The target was a bacterial HicB family protein.

Target sequence: MNNTIMYKGYIGSVEFSEEDCIFFGKVLGIRSLISYEGENAKELLDDFHGAVDDYLDTCKAQGKEPEVAFKGSFNIRLSPELHKKIFVYATSNKISINKYIEETLNNSPAAKISI

Starting nanobody, numbered sequentially rather than by an antibody scheme: QVQLVETGGGLVQPGGSLRLSCTASGFKFIAGVMNWVRQAPGKGLEWLSGIDLLEGTTYYADSVKGRFTISRDNAKNTLYLQMNSLQPDDTAVYFCAKAYIIPDDGSVDVPFMHYWGQGTQVTVSS

In silico complex, binder last:
């Protein structure tokens, strides 16, 4: 089941509040908080689109660059043993740890997700 | 349709207190940011306080920190501003406003406001 929506390159969550009987969500992967709500699917999408459009318009008006959610750089933590293993492997094969990790992930099930 | 209606303004003496209310319709108090903004006579708009509806975090301008308290009652779809230690330079029209955004630096400002109420007059005078 897909719990996300997308507009103009931004991905947003979709959640349901049983207590308030309403859908809501927020834009994922950026530091700014952009949130939206709707009583049904159409209202939720309209509010999400409005929120993203307002964010982009405000950034433009203030001369600020909009945040980009997925730049390909992030911090991870590995077990010390796995860290040592990939270091030894990458060094032995004369490739960077970054290149090794990217190639390995690109051959994984996650790389086959259509967006 | 989103509508915001402020009440609770009036005349108060210096050092006094007042509580403003803003009743919302057309959305639930689940997402977005609710704010208080004021405009003193002959001045521009000044952001005072905001509350992130999703997580409940509150924000205050330095000019009102410690004197004003923002709060909400989701069951009544109502935003509040408790104003204490009022002085003549607090005289203004007070607006509630809704924004979609809290920027990454945490500063909420007037250009982010998407919906506005009509305002309520607060006058601080002997």
């Amino acid at each position: 089941m897909n719990n996300t929506i997308m507009y103009k390159g931004y991905i947003g969550s979709v959640e349901f509040s049983e207590e308030d009987c309403i859908f809501f969500g927020k834009v994922l992967g950026i530091r700014s908080l952009i949130s939206y709500e709707g009583e049904n699917a159409k209202e939720l999408l309209d509010d999400f689109h409005g929120a993203v459009d307002d964010y982009l318009d405000t950034c433009k008006a203030q001369g600020k660059e909009p945040e980009v959610a997925f730049k390909g750089s992030f911090n991870i933590r590995l077990s010390p043993e796995l860290h040592k293993k990939i270091f030894v492997y990458a060094t032995s094969n004369k490739i960077s740890i970054n290149k090794y990790i990217e190639e390995t992930l690109n051959n994984s099930p996650a790389a086959k997700i259509s967006i | 349709q989103v509508q915001l209606v402020e009440t609770g303004g009036g005349l108060v003496q210096p050092g006094g207190s007042l509580r403003l209310s803003c009743t919302a319709s057309g959305f639930k108090f689940i997402a977005g940011v609710m704010n208080w903004v004021r405009q003193a006579p002959g001045k521009g708009l000044e952001w005072l306080s905001g509350i992130d509806l999703l997580e409940g975090t509150t924000y205050y301008a330095d000019s009102v920190k410690g004197r004003f308290t923002i709060s909400r009652d989701n069951a009544k779809n109502t935003l509040y501003l408790q104003m204490n230690s009022l002085q003549p330079d607090d005289t203004a029209v007070y607006f509630c406003a809704k924004a979609y955004i809290i920027p990454d630096d945490g500063s909420v400002d007037v250009p982010f406001m998407h919906y506005w109420g009509q305002g309520t007059q607060v006058t601080v005078s002997s």

All structures and changes in binding described here came from computation, and none was measured.

The first variant made two edits in the binder's CDR3, Tyr100His and Asp104Ala. Tyr100 had paired backbones with target Ser35, hydrogen-bonded to Asp47 and rested against Ala51 and Asp54. Binder Asp104 had touched target Arg31 and the like-charged Glu67, with a backbone hydrogen bond to Ser32. With both edits, the binder was predicted to grip the target about as well as the starting design, which remained the baseline. His100 kept the tyrosine's hydrogen bonds and added one to target Asp54, while Ala104 no longer reached Glu67. The separate effects could not be resolved.

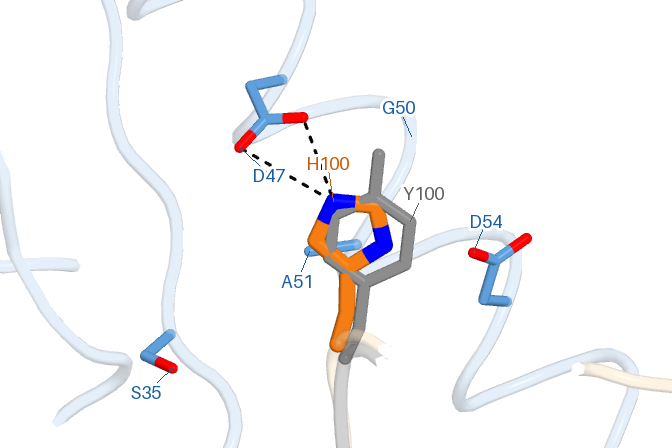
Tyr100His near target Ser35, Asp47 and Asp54, with the old side chain in gray, the new one in orange and target residues in blue. The close-ups each come from a single predicted structure, whose polar contacts are dashed; the discussion ignores those that don't recur across predictions.

Ile101Thr, Asp109Ser and Met113Leu were combined next. Ile101 had lain against target Ile34, Asp54 and Tyr55, whereas the other two residues had no consistent partner. When these edits were applied, computed binding stayed roughly flat. Thr101 retained target Ile34 and Tyr55, Ser109 reached Gln62, and Leu113 stayed out of contact. Small gains and losses may have offset each other.

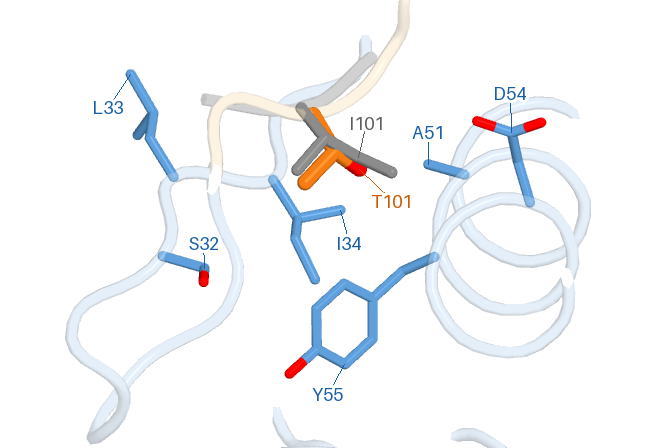
Ile101Thr near target Ile34, Asp54 and Tyr55.

Tyr100Arg replaced the binder ring that had spanned target Asp47, Ala51 and Asp54. When it was modeled, the complex was destabilized. No reliable bound arrangement emerged, so new contacts could not be assigned. Despite the nearby acids, this helix face may suit a ring such as tyrosine or histidine better than a long, flexible cation.

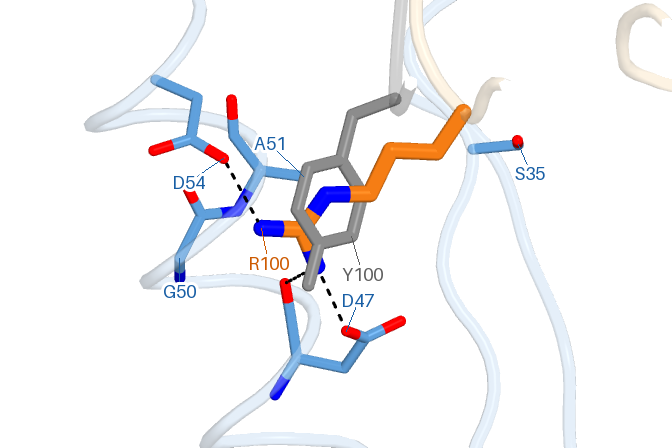
Tyr100Arg with target Asp47, Ala51 and Asp54.

Another variant joined Ala31Leu in CDR1 with Ile102Tyr and Phe112Ile in CDR3. Ala31 had fitted against the target strand from Ser35 to Glu37, Ile102 had paired backbones with target Leu33, and Phe112 had touched target Thr58. In this variant, the binder's predicted hold was weaker. Its placement was uncertain. Crowding at position 31 was a plausible cause, but no edit could be singled out.

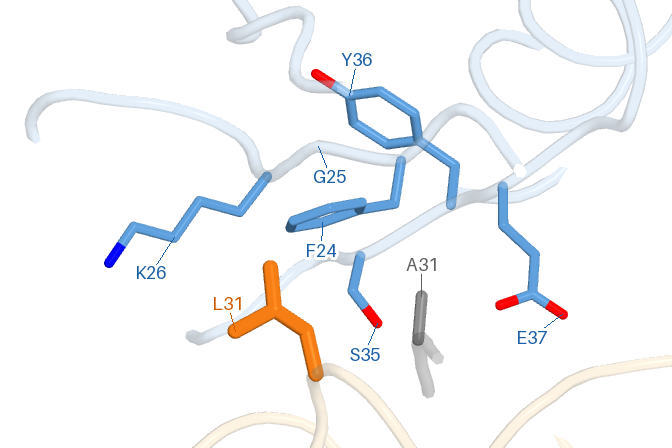
Ala31Leu with target Ser35, Tyr36 and Glu37.

Pro103Ser, Asp104Trp and His114Asn altered binder residues that had, respectively, grazed target Ser32, sat among Arg31, Ser32 and Glu67, and hydrogen-bonded to Asp54. The edits left the nanobody a weaker binder in the prediction. The model gave no dependable contacts, leaving a looser loop, excess bulk or a lost hydrogen bond as possible explanations.

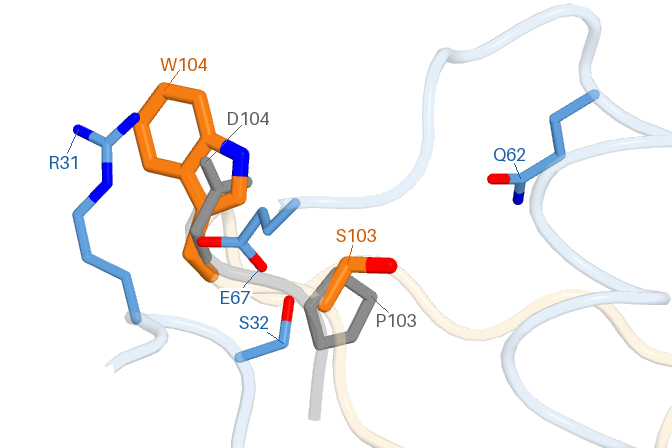
Asp104Trp and Pro103Ser with target Arg31, Ser32 and Glu67.

Lys28Ser shortened a CDR1 residue that had touched target Ile22 and made a backbone hydrogen bond to Glu37. With this edit, the binder was predicted to grip the target less well. The complex could not be modeled with confidence, so contacts offered no explanation.

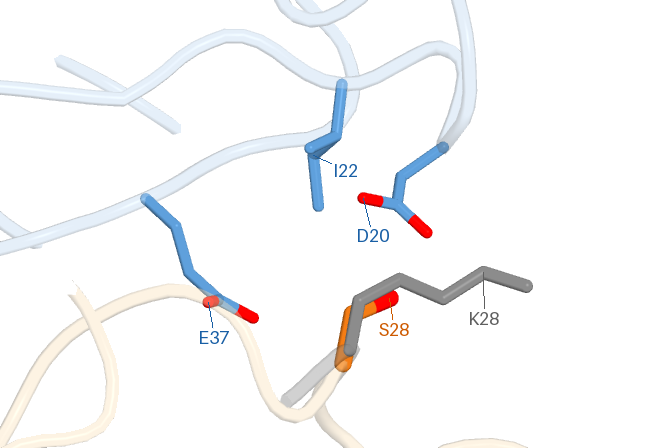
Lys28Ser with target Asp20, Ile22 and Glu37.

Asp109Gln lengthened and neutralized a CDR3 side chain that had made no lasting target contact. Once it was applied, expected binding stayed about level. Gln109 hydrogen-bonded to target Gln62, while binder Ala31 lost its packing against Glu37. A hydrogen bond at the rim, in competition with water, may have been worth little.

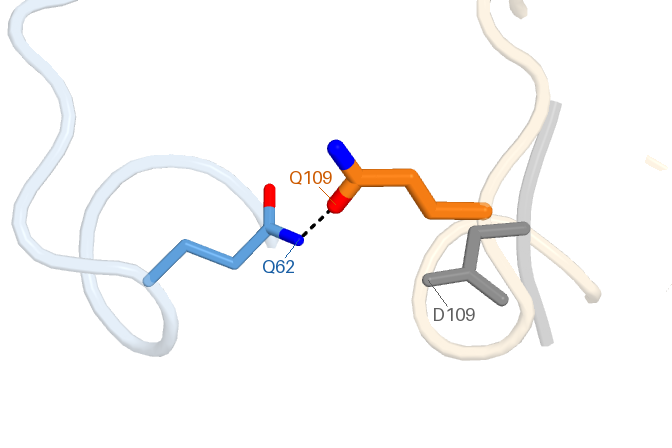
Asp109Gln near target Gln62.

Ile101Phe and Ile102Val changed adjacent CDR3 residues. The first had contacted target Ile34, Asp54 and Tyr55, and the second had met Leu33 through both side chain and backbone. When the pair was modeled, the complex was stabilized, and this variant became the baseline. Phe101 lay against target Ile34, Tyr55 and Thr58, while Val102 kept only the backbone bond. In CDR2, Leu54 gained contact with target Ser35, and Glu55 with Leu33. The ring probably filled the largely nonpolar space between strand and helix better, although neither edit was tested alone.

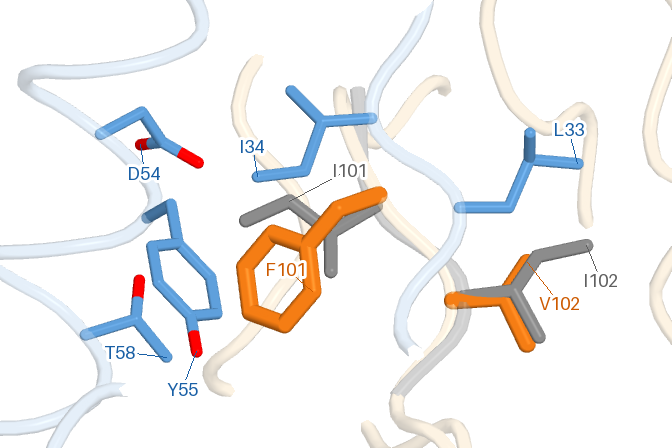
Ile101Phe and Ile102Val near target Leu33, Ile34, Tyr55 and Thr58.

Asp109Pro was made on this baseline, where the aspartate still lacked a regular target partner. In this variant, the binder's computed hold was weaker. Pro109 touched target Thr58, but binder Phe27 lost contact with Glu37. Since serine and glutamine had been tolerated earlier, the likelier cause was proline's backbone constraint rather than the missing charge.

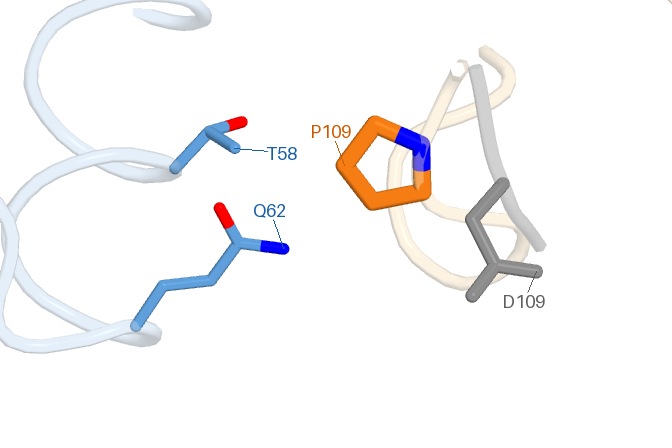
Asp109Pro near target Thr58 and Gln62.

Phe29Arg was paired with Val102Leu. Phe29 had only brushed target Glu37, and Val102 had bonded to the backbone of target Leu33. These edits left the nanobody a far weaker predicted binder. Both new residues kept those contacts, though CDR2 lost its added packing on target Ser35 and Leu33. This hardly explained so large a drop. Phe29 may have supported the shape of CDR1, but its role was not isolated.

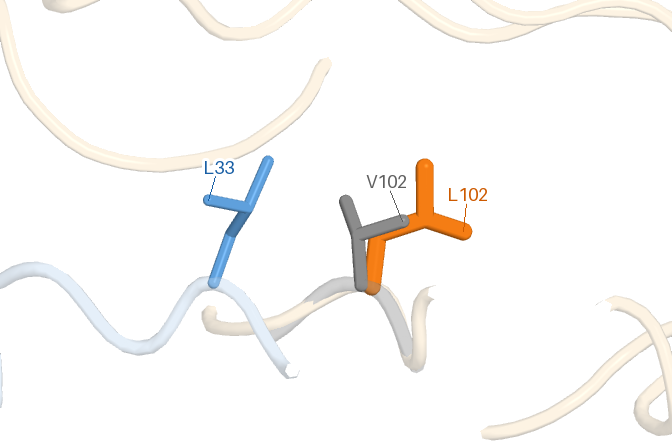
Val102Leu near target Leu33.

Tyr100Phe removed the hydroxyl from the residue hydrogen-bonded to target Asp47, and the accompanying Phe112Arg replaced the ring resting on target Thr58. With both edits, the binder's modeled grip was far worse. Phe100 kept the backbone pairing and helix packing but lost the Asp47 bond. Arg112 merely skimmed target Asp54, Asp57 and Thr58, and binder Phe27 lost Glu37. Either edit could have loosened the hold on the helix.

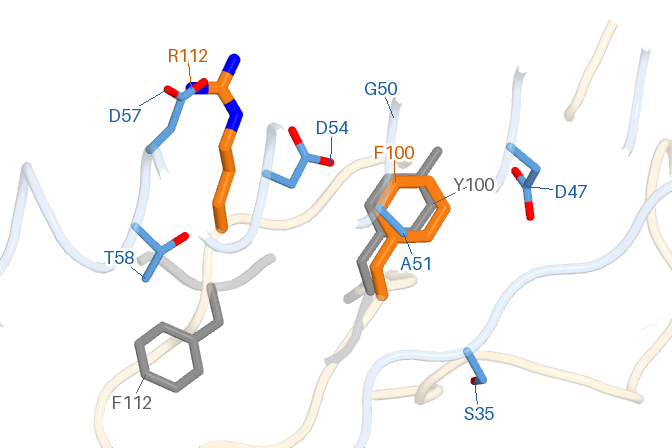
Tyr100Phe and Phe112Arg near target Asp47, Asp54 and Thr58.

Asp104Pro replaced the binder acid that had sat near target Glu67, touched Arg31 and made a backbone hydrogen bond to Ser32. When it was applied, predicted binding went down. Pro104 contacted target Arg31 and Ser32 without that bond. Proline lacks a backbone NH and restricts the loop, costs that probably outweighed any relief of charge repulsion.

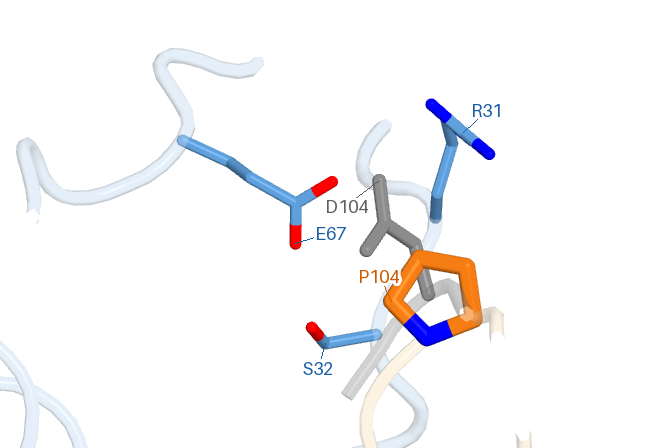
Asp104Pro near target Arg31, Ser32 and Glu67.

Lys28Ser was then made on the baseline carrying Phe101 and Val102, where the lysine again contacted target Ile22 and Glu37. When it was modeled, the complex was essentially unaffected. Ser28 preserved both the packing and the backbone hydrogen bond, suggesting that the long, charged side chain was dispensable here. The contacts did not reveal why the starting design had responded differently.

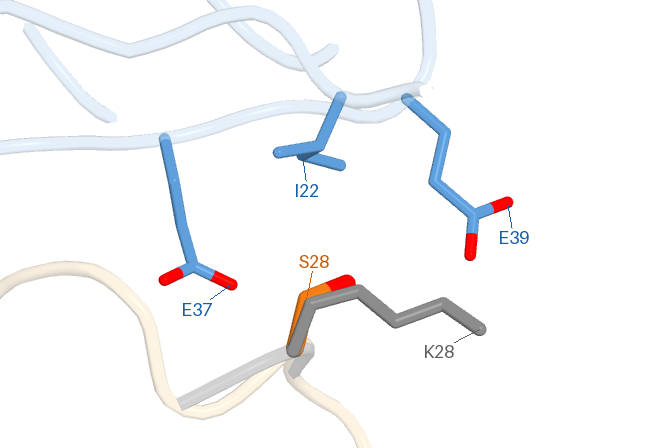
Lys28Ser near target Ile22, Glu37 and Glu39.

Asp104Ala, now on its own, trimmed the binder acid beside target Arg31, Ser32 and Glu67. In this variant, the predicted hold was stronger, and the edit joined the baseline. Ala104 kept the Arg31 contact and the backbone bond to Ser32, so it probably relieved repulsion from Glu67 without proline's constraints. Its earlier lack of benefit may have reflected the accompanying Tyr100His or the different residues at positions 101 and 102.

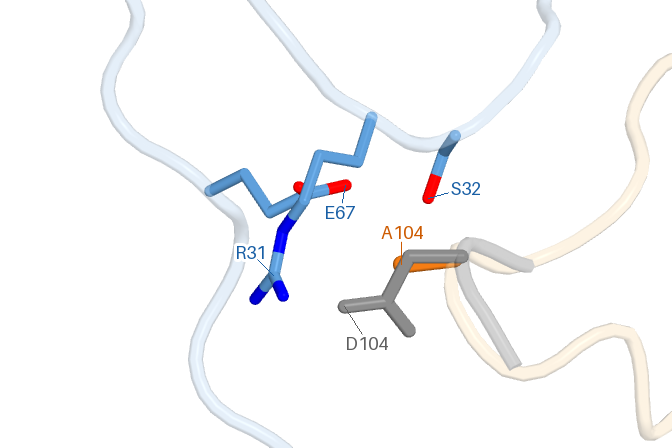
Asp104Ala near target Arg31, Ser32 and Glu67.

Glu55Phe, Phe101Trp and Pro111Arg were introduced together. Glu55 had formed a salt bridge with target Lys26 and touched Leu33, Phe101 had met target Ile34, Tyr55 and Thr58, and Pro111 had grazed target Gln62. The edits left the nanobody a stronger predicted binder, and all were kept. Phe55 lay against target Lys26 and Leu33, Trp101 added target Ser32 and Cys59, and Arg111 settled against Gln62. Binder Ala104 lost its bond to Ser32. Broader packing may have outweighed the lost polar interactions, though no single edit could be credited.

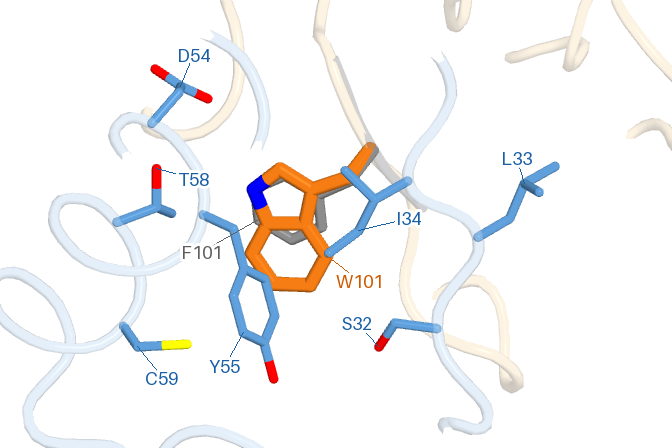
Phe101Trp near target Ser32, Ile34, Tyr55, Thr58 and Cys59.

The best design carried Glu55Phe, Ile101Trp, Ile102Val, Asp104Ala and Pro111Arg, and was predicted to bind far better than the starting nanobody, with a confidently modeled interface.

Final sequence: QVQLVETGGGLVQPGGSLRLSCTASGFKFIAGVMNWVRQAPGKGLEWLSGIDLLFGTTYYADSVKGRFTISRDNAKNTLYLQMNSLQPDDTAVYFCAKAYWVPADGSVDVRFMHYWGQGTQVTVSS

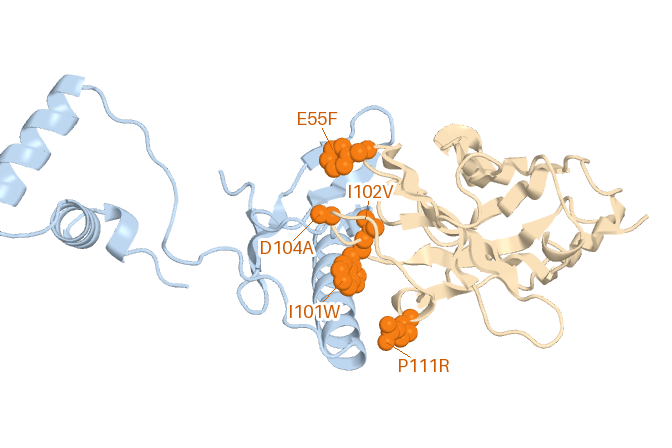
The final complex, with the target in pale blue, the binder in pale orange and side chains that differ from the start as orange spheres.

Overall, the predictions favored a binder that engaged the target stretch from Leu33 to Glu37 through backbone hydrogen bonds, made by CDR1 positions 28 and 30 to 32 and CDR3 positions 100 and 102. Around these, they favored a large aromatic residue at binder position 101, between target Ile34 and the helix, with Tyr100 and Phe112 covering that helix and His114 bonding to target Asp54. Small, neutral alanine suited binder position 104, near target Glu67. Phe55, Val102 and Arg111 were supported only as parts of combinations.

The predictions disfavored arginine at binder position 100 and proline at 104 or 109. Combined edits also cautioned, less directly, against bulk at 31, 102 or 104 and against exchanging Phe29 or Phe112 for arginine. Although the target surface was rich in acids, well-placed aromatic packing appeared to serve it better than added positive charge or extra hydrogen bonds at the rim.